Reading a Minibinder Interface on a Bacterial Nucleotidyltransferase

The target is a bacterial protein of the nucleotidyltransferase family, and its sequence, which may represent just one domain, is: MTQRLRHLACSSAWFSAALAAVRDLGLSSWCIGAGAVRNLVWDALHGYETPSQLADVDVAYFDASDLAPETEADLQRRLHGAMPGIAWEVTNQASVHRWFEAYFGHAVEPLASLRDGVGSWPEYATAVGLCLHRDDTIEVIAPHGLDDLFDCVVRRNPARVSMATYRLRVAQKNYPARWPRVTVVHG

The starting binder is a helical miniprotein of 92 residues: SENDIVRKYLKKMEEALKKGDVKKAKKILVEMLKAMKNFKYIDKSTRVEIAKVLRKIGFPKEIIQLLLFTIENLNGYKNLFSELISILSQYL

Co-folded model of the target and the binder:
């Protein structure tokens, strides 16, 4: 499945361009993940040739030495300058604990790495990230594996998301309306 | 910018809350949601500030989360103002 995901990313003109743009930021630990990766795979599994709409493209990085929100904002502006048609959202995974409780209603411990950040994402199918290295190799970051992603299963990650929050999220997303093969595990 | 417009409303809401005027803060909130009618993107730091102010007003965390999920997907709604008001209606 890892090789299949790399192939899909290389075969997508917009996703390949997005990876290259993020690589040019010069971050040492980063990925494009979540909804962008989900759309890439589920569009392919459904034979869709036109990329499904994304509200944003999530860029995750990890830098414990610089937690300033201004650094995130600057990186996001640089990406918007490079590819203005994309709604970039840049998040330092090292700073998540500083705003998580305000946003989600419960506190979390500081993350220790990019991989821990990806592993904490609310649904296993979207807890996946891709990084493009200088030598053009694509690294897949999938702490929970790729089974739910390729099996079209939406399943809660209890590490970060309560059942109440998950139910609200899946109701709003309505994944099966766009991707009929998707099964949502409600609990 | 859209973020600056939202932050300006949030500041006015916080000023009302410092005076204990929750009713005025809720009125300003409705004005903010109306102003957001055609917005395309609100960044994470601004969404975090929305969450903080709504908690100070006294909205339940589940209602705040649903509003934030709606704001995360602004392009997904034909009538954004109506959707946002629907989420908050019992608490306004």
């Amino acid at each position: 499945m890892t090789q299949r995901l790399r192939h899909l990313a290389c075969s997508s003109a917009w996703f390949s361009a997005a990876l290259a743009a993020v690589r040019d930021l010069g971050l040492s630990s980063w990925c494009i993940g979540a909804g962008a990766v989900r759309n890439l795979v589920w569009d392919a599994l459904h034979g869709y040739e036109t990329p499904s709409q994304l509200a944003d493209v999530d860029v995750a990085y990890f830098d414990a030495s610089d937690l300033a929100p201004e650094t995130e904002a600057d990186l996001q502006r640089r990406l918007h300058g490079a590819m203005p048609g994309i709604a970039w959202e840049v998040t330092n995974q090292a700073s998540v604990h500083r705003w998580f409780e305000a946003y989600f209603g419960h506190a979390v411990e500081p993350l220790a790495s990019l991989r821990d950040g990806v592993g904490s994402w609310p649904e296993y199918a979207t807890a996946v990230g891709l990084c493009l290295h200088r030598d053009d190799t694509i690294e897949v970051i999938a702490p929970h594996g790729l089974d739910d992603l390729f099996d079209c299963v939406v399943r809660r990650n209890p590490a970060r998301v309560s059942m109440a929050t998950y139910r609200l999220r899946v109701a709003q997303k309505n994944y099966p309306a766009r991707w009929p093969r998707v099964t949502v595990v409600h609990g | 910018s859209e973020n600056d417009i939202v932050r300006k409303y949030l500041k006015k809401m916080e000023e009302a809350l410092k005076k204990g005027d929750v009713k005025k803060a809720k009125k300003i909130l409705v004005e903010m949601l109306k102003a957001m009618k055609n917005f395309k993107y609100i960044d994470k730091s601004t969404r975090v500030e929305i969450a903080k102010v709504l908690r100070k007003i006294g909205f339940p965390k589940e209602i705040i989360q649903l509003l934030l999920f709606t704001i995360e997907n602004l392009n997904g709604y034909k009538n954004l103002f109506s959707e946002l008001i629907s989420i908050l209606s019992q608490y306004l």

The site includes a target strand running from Trp88 to Thr91, a helical stretch carrying Trp99, Ala102, Tyr103 and Phe104, and another carrying Thr165, Leu168, Arg169, Gln172 and Lys173. The binder faces it mainly with helices 3 and 4, neighboring loops and the start of helix 5. Every structure and every shift in binding described here comes from computer prediction, with nothing measured at the bench. Each variant is built on the running best, initially the starting binder, and compared with it.

1. What does Asn73Leu do to a binder loop residue that rests against target Ala55? Predicted affinity stays about the same, and the starting binder remains the running best. The leucine lies against target Lys173 instead, binder Asn75 takes over the Ala55 contact, and binder Tyr77 loses its hydrogen bond to target Gln172. These gains and losses may simply cancel.

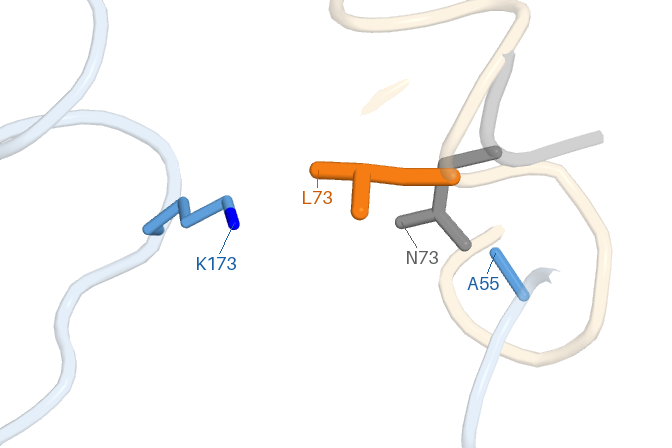
Binder change Asn73Leu near target Ala55 and Lys173, with the old side chain in gray, the new one in orange and target residues in blue. Dashes in these pictures mark polar contacts in a single prediction; the text goes by what most predictions agree on, which may be fewer bonds.

2. In binder helix 4, Leu68 lies against the ring of target Tyr103, so how does its isomer fare in Leu68Ile? The variant is disfavored by the calculation and set aside. No reliable bound arrangement emerges, leaving no new contacts to inspect. Isoleucine is just as hydrophobic but branches closer to the backbone, which suggests that shape matters at this position.

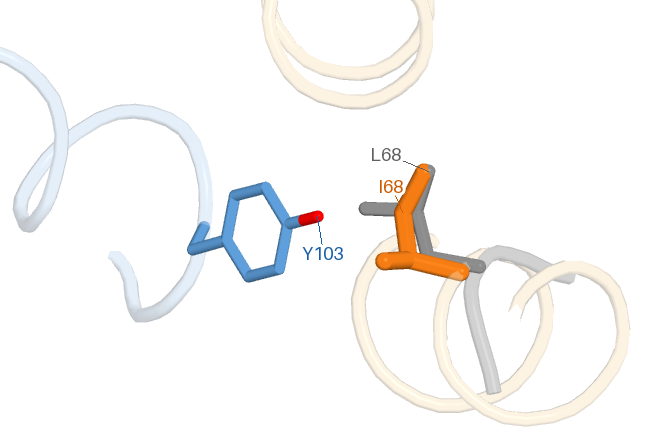
Binder change Leu68Ile beside target Tyr103.

3. What follows from Phe69Leu + Asn75Glu, where binder Phe69 in helix 4 leans on target Thr165 and Arg169, and loop residue Asn75 only grazes target Gln53? Predicted affinity increases, and both changes enter the running best. Leu69 sits against target Leu168 and Arg169, while Glu75 finds no lasting partner. Binder Tyr77 and Leu80 now nestle against target Gln172, although Tyr77 and binder Gln65 give up some hydrogen bonding. The smaller leucine may let the helix settle better, but its effect cannot be separated from that of Glu75.

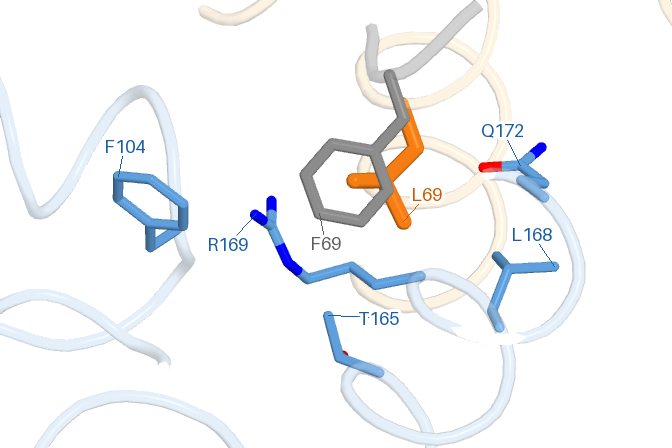
Binder change Phe69Leu among target Phe104, Thr165, Leu168, Arg169 and Gln172.

4. How does the binder respond to Asn73Asp, which puts a negative charge on the loop residue next to target Ala55? The calculation shows no clear preference, so the running best stands. Aspartate keeps the Ala55 contact, while binder Arg55 loses a hydrogen bond to the backbone of target Glu101. With leucine also tolerated, position 73 appears undemanding.

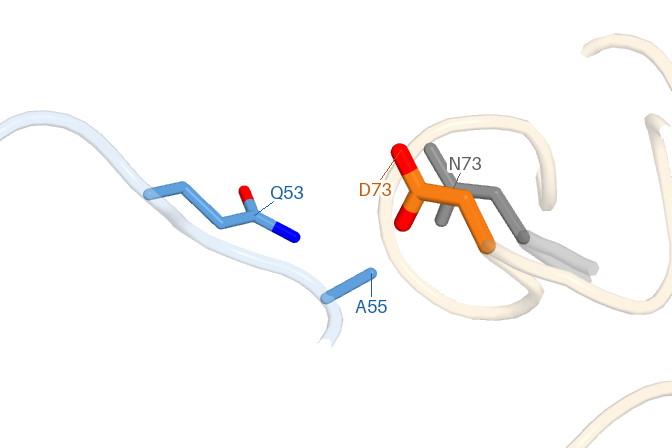
Binder change Asn73Asp near target Gln53 and Ala55.

5. Binder Ala51 in helix 3 touches target Tyr103, and Gln65 in helix 4 hydrogen-bonds to that residue's backbone while resting on target Phe104. What is the effect of Ala51Lys + Gln65Asn? Predicted affinity decreases sharply, and neither change is kept. The binder can no longer be placed with confidence. Lysine may be too long for the space alanine fills, or asparagine too short to reach the target backbone, and either could account for the loss.

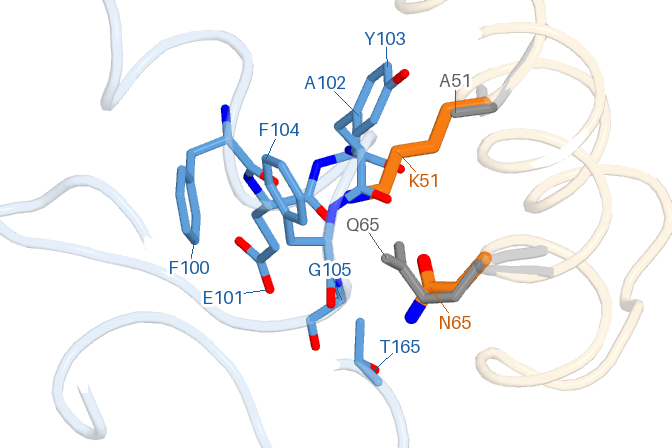
Binder changes Ala51Lys + Gln65Asn, overlaid on the earlier design's pose near target Ala102, Tyr103 and Phe104.

6. In helix 5, binder Tyr77 lies along target Gln172 and hydrogen-bonds to the backbone of Gln172 and Lys173, so where does Tyr77Asn lead? The calculation favors it, and it becomes the running best. Asn77 only brushes Gln172, while across the interface binder Tyr41 regains a hydrogen bond to the backbone of target Trp88. Removing the bulky ring might ease the overall fit, but the local contacts do not explain the gain.

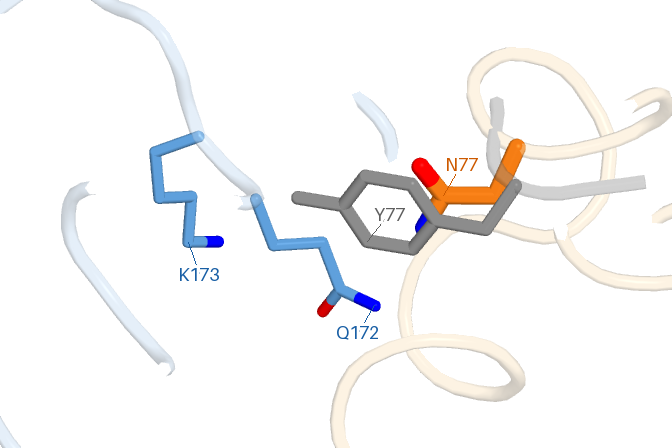
Binder change Tyr77Asn beside target Gln172 and Lys173.

7. What happens with Glu72Ala, given that the binder's Glu72, at the end of helix 4, hydrogen-bonds to target Tyr103? A large decrease in predicted affinity follows, and the glutamate stays. The model finds no dependable way to dock the variant. A carboxylate is a good acceptor for a tyrosine hydroxyl, whereas alanine cannot make such a bond. Since this change is made alone, it is strong evidence that the modelled interface relies on this side chain.

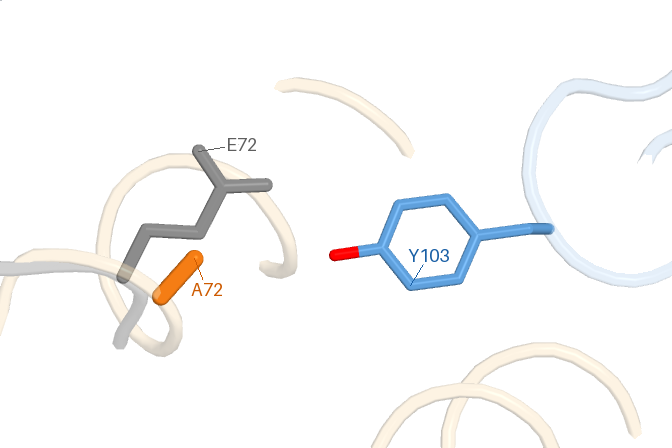
Binder change Glu72Ala beside target Tyr103.

8. Binder Lys61 in helix 4 touches target Gly105, while Gly76 in helix 5 has no regular partner. How does Lys61Glu + Gly76Lys compare? Predicted affinity increases, and the pair is carried forward. Glu61 skims target Phe104 and Gly105, and Lys76 hydrogen-bonds to the backbone of target Lys173. Binder Arg55 shifts a backbone bond from target Glu101 to Tyr103, and binder Tyr41 lets go of Trp88. Lysine's reach or the removal of a flexible glycine could help, but so could the charge reversal at 61.

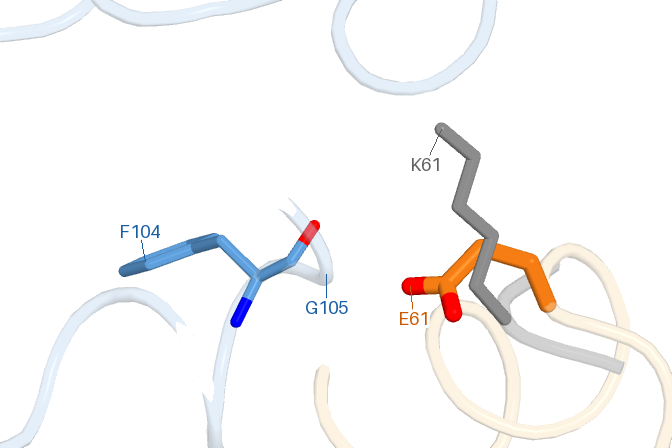
Binder change Lys61Glu near target Phe104 and Gly105.

9. What comes of Asp43Glu, which lengthens an acidic binder loop residue in faint contact with target Gln76? Predicted affinity is essentially unchanged, and Asp43 is retained. Glutamate makes the same glancing contact, so the extra carbon seems to bring nothing useful within reach.

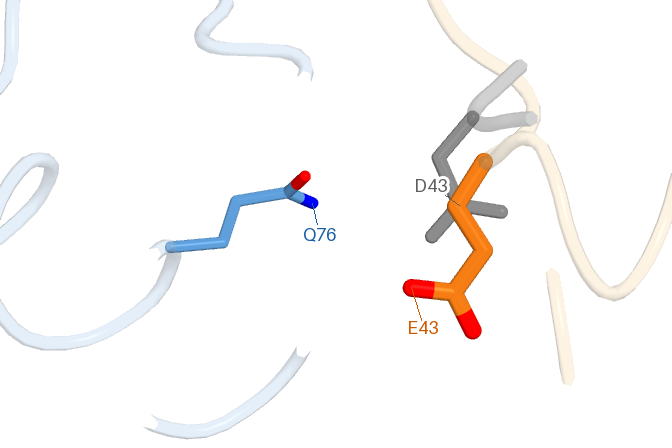
Binder change Asp43Glu near target Gln76.

10. Binder Thr46 in helix 3 makes no consistent target contact, Leu66 in helix 4 now only grazes target Leu168 and Gln172, and Asn73 rests on target Ala55. How is Thr46Val + Leu66Ser + Asn73Asp received? It is favored by the calculation, and all three changes join the running best. Each position keeps much the same contacts, while binder Asp43 gains a hydrogen bond to target Gln76. Asn73Asp alone was neutral in an earlier background, hinting that the other changes contribute, though the contacts do not show how.

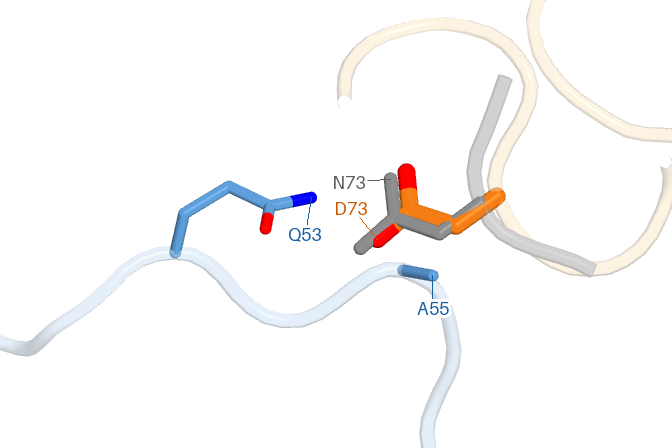
Binder change Asn73Asp, one of this variant's changes, near target Gln53 and Ala55.

11. What does Val48Ile + Leu69Asn + Asn77Lys bring, when binder Val48 in helix 3 sits against target Trp99 and Tyr103, Leu69 against target Leu168 and Arg169, and Asn77 lightly against target Gln172? Predicted affinity falls steeply, so the variant is dropped. Ile48 and Lys77 keep their predecessors' partners, but Asn69 leaves Leu168 and Arg169 to hydrogen-bond with Gln172. Binder Arg47 also loses its bond to target Tyr103, and binder Tyr41 its contact with target Asp56. The loss of nonpolar packing at 69 is a plausible cause, though it is not isolated.

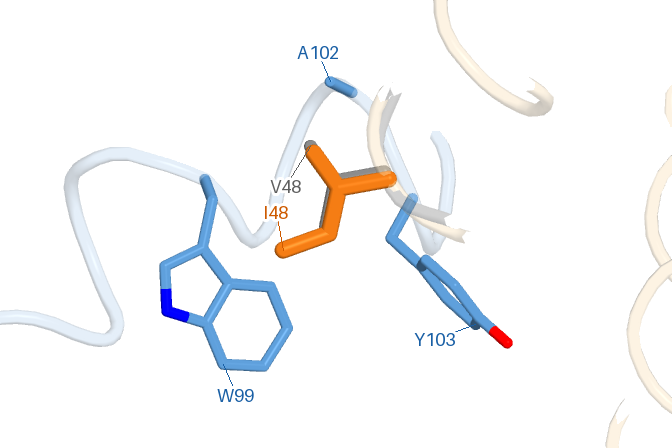
Binder change Val48Ile near target Trp99, Ala102 and Tyr103.

12. Binder Lys44 in helix 3 forms a salt bridge with the target's Glu72, hydrogen-bonds to its Thr91 and lies across its Glu89 and Trp99. With binder Asp43 bonded to target Gln76 and Asn77 brushing target Gln172, what does Asp43Ala + Lys44Gln + Asn77Arg do? The calculation strongly disfavors it, and the running best holds. Gln44 keeps Trp99 and makes a backbone hydrogen bond with Glu89, but the salt bridge and the bonds to Thr91 and Gln76 vanish. Arg77 bonds to the Gln172 backbone yet brings its positive charge close to target Lys173. Lost attraction and added repulsion may both contribute.

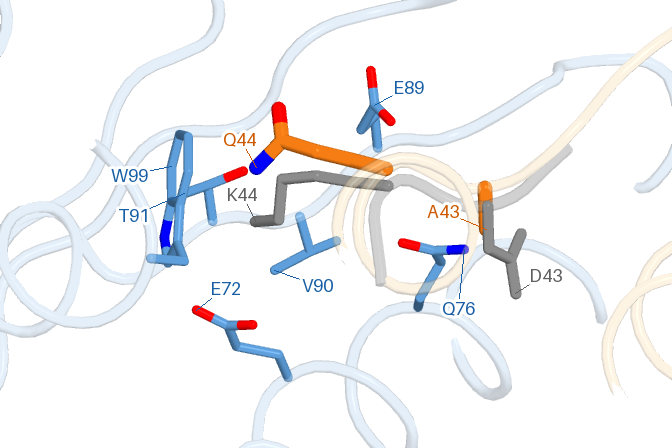
Binder changes Asp43Ala + Lys44Gln near target Glu72, Gln76, Glu89, Thr91 and Trp99.

13. In a binder loop, Tyr41 covers target Asp56 and Ala87 and hydrogen-bonds to target Glu89, so what difference does Tyr41Trp make? Very little in predicted affinity, and tyrosine is kept. The larger ring spreads over target Ala55, Asp56, Ala87 and Glu89 without the hydrogen bond, while binder Lys44 gains a backbone bond with Glu89. Aromatic coverage seems to matter more here than the hydroxyl.

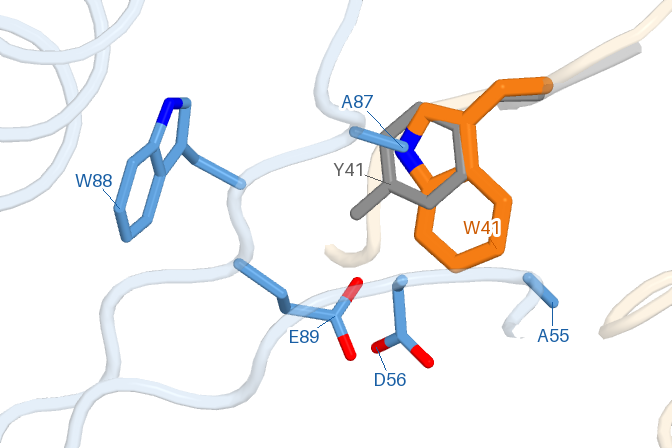
Binder change Tyr41Trp near target Ala55, Asp56, Ala87 and Glu89.

14. What results from Arg55Gly + Asp73Leu + Leu80Glu, where binder Arg55 in helix 3 hydrogen-bonds to the backbone of target Ala102 and Tyr103, Asp73 touches target Ala55, and Leu80 in helix 5 leans on target Gln172? The variant is heavily disfavored by the calculation and discarded, with no trustworthy complex to examine. Leucine at 73 was tolerated earlier, so suspicion falls on the other changes. Glycine removes arginine's hydrogen-bond donors and can weaken a helix, while glutamate puts charge into a packing contact.

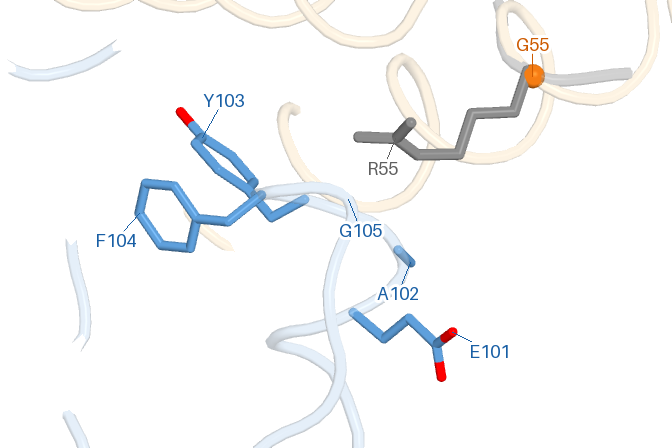
Binder change Arg55Gly, overlaid on the earlier design's pose near target Glu101, Ala102 and Tyr103.

15. Binder Arg47 in helix 3 pairs with the charge of target Glu89 and both touches and hydrogen-bonds to target Tyr103, whose backbone binder Gln65 also engages. How does Arg47Leu + Gln65Phe turn out? Predicted affinity decreases greatly, and both changes are rejected. The binder's placement becomes uncertain. Neither new side chain can form a hydrogen bond or salt bridge, so lost polar anchoring around Tyr103 is a likely reason, with each change's share unknown.

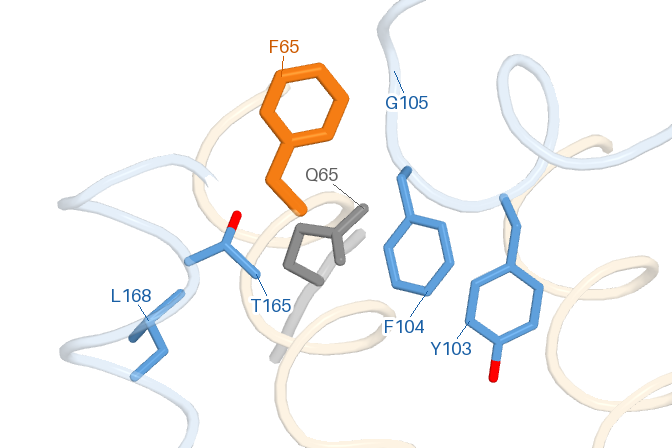
Binder change Gln65Phe, overlaid on the earlier design's pose near target Tyr103, Phe104, Thr165 and Leu168.

16. Binder loop residue Asn38 has no stable partner, Tyr41 meets target Asp56, Ala87 and Glu89, and Lys76 bonds to the backbone of target Gln172 and Lys173. What does the calculation make of Asn38Asp + Tyr41Phe + Lys76Ser? It rates the variant about level with the running best, which stays. Phe41 covers the same residues without a hydrogen bond, binder Lys44 again gains a backbone bond with Glu89, and Asp38 and Ser76 form no persistent contacts. Unless effects cancel, both the hydroxyl at 41 and the bonds from Lys76 are dispensable.

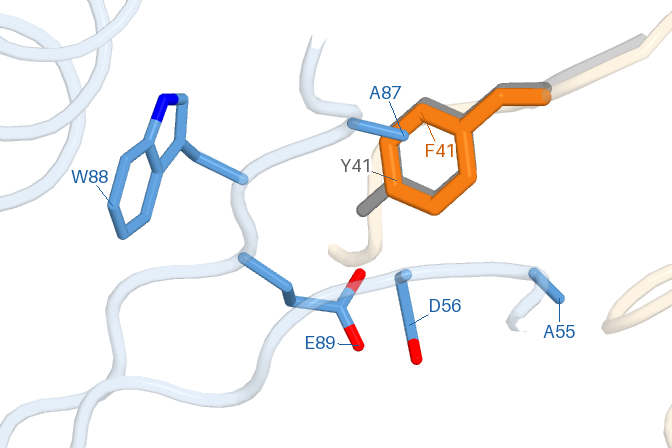
Binder change Tyr41Phe near target Asp56, Ala87 and Glu89.

17. How does Lys44Thr + Arg55Tyr + Lys76Glu fare, replacing the binder residues that reach the target's Glu72 and Thr91, its Ala102 and Tyr103 backbone, and its Gln172 and Lys173 backbone, respectively? A steep decrease in predicted affinity rules it out, and no convincing docked structure remains. Threonine cannot form the salt bridge, tyrosine lacks arginine's array of donors, and glutamate cannot donate to backbone carbonyls. Since serine was tolerated at 76, positions 44 and 55 are the likelier causes, though the added negative charge could also matter.

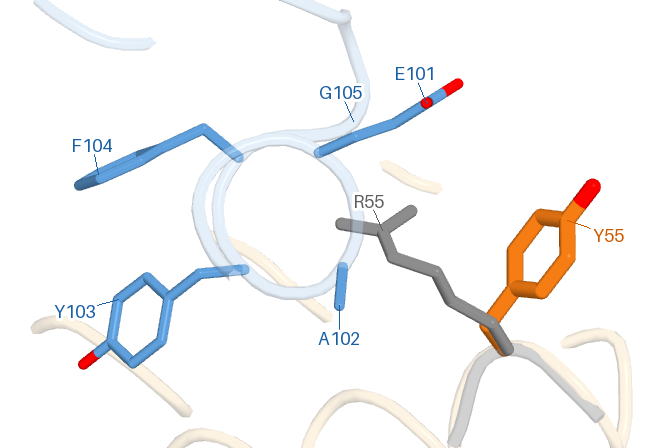
Binder change Arg55Tyr, overlaid on the earlier design's pose near target Glu101, Ala102 and Tyr103.

18. Binder Ala51 now lightly touches target Ala102 and Tyr103, and Thr70 in helix 4 hydrogen-bonds to target Gln172, so what does Ala51Val + Thr70Tyr yield? The calculation disfavors it by a wide margin, and it is not adopted. Val51 presses against Tyr103, but Tyr70 finds no steady partner. Binder Val48 also loses contact with target Trp99, and binder Lys44 with target Glu89. Extra bulk at 51 may push helix 3 away, consistent with the earlier lysine variant, though the lost Gln172 bond could be equally responsible.

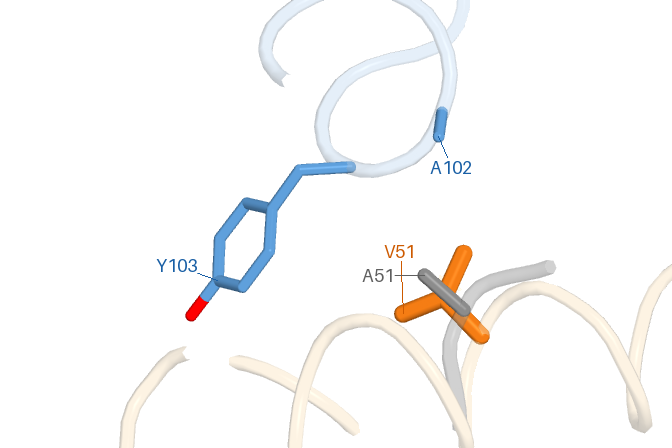
Binder change Ala51Val near target Ala102 and Tyr103.

The best design overall is variant 10, which carries Thr46Val + Lys61Glu + Leu66Ser + Phe69Leu + Asn73Asp + Asn75Glu + Gly76Lys + Tyr77Asn. Its interface is confidently modelled, and its predicted affinity is far above that of the starting binder. Its sequence is: SENDIVRKYLKKMEEALKKGDVKKAKKILVEMLKAMKNFKYIDKSVRVEIAKVLRKIGFPEEIIQSLLLTIEDLEKNKNLFSELISILSQYL

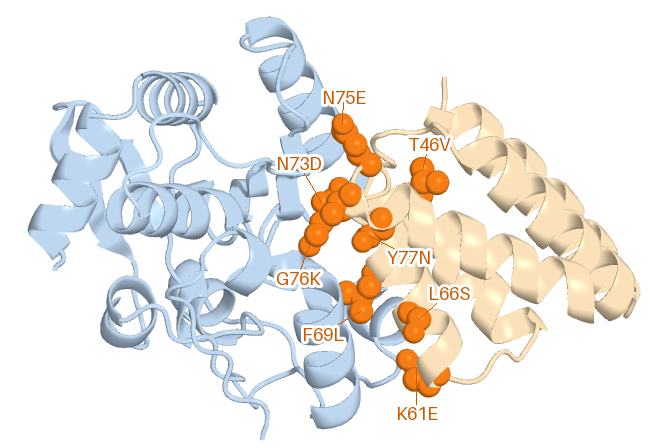
The whole final complex, with the target in pale blue, the binder in pale orange and side chains that differ from the start as orange spheres.

The predictions favor a binder that surrounds target Tyr103 with well-fitted side chains. Single changes give the firmest evidence: binder position 72 wants its hydrogen-bonding glutamate, and position 68 prefers leucine to isoleucine. Combined changes suggest keeping binder Arg47 for target Glu89 and Tyr103, Lys44 for the target's Glu72 and Thr91, and the long donors Arg55 and Gln65 for the target backbone around Tyr103. Binder Val48 supplies nonpolar contact with Trp99 and Tyr103, and nearby position 51 appears best left small.

Toward target Leu168, Arg169 and Gln172, the favored design offers leucines at binder positions 69 and 80, a small hydrogen-bonding threonine at 70, and asparagine in place of tyrosine at 77. Binder position 41 accepts each aromatic tried, and 73 tolerates varied chemistry. The calculations argue against stripping the charged and polar anchors, crowding Tyr103, making position 69 polar, or placing a positive charge at 77 near target Lys173, although most of these warnings rest on variants with several changes at once.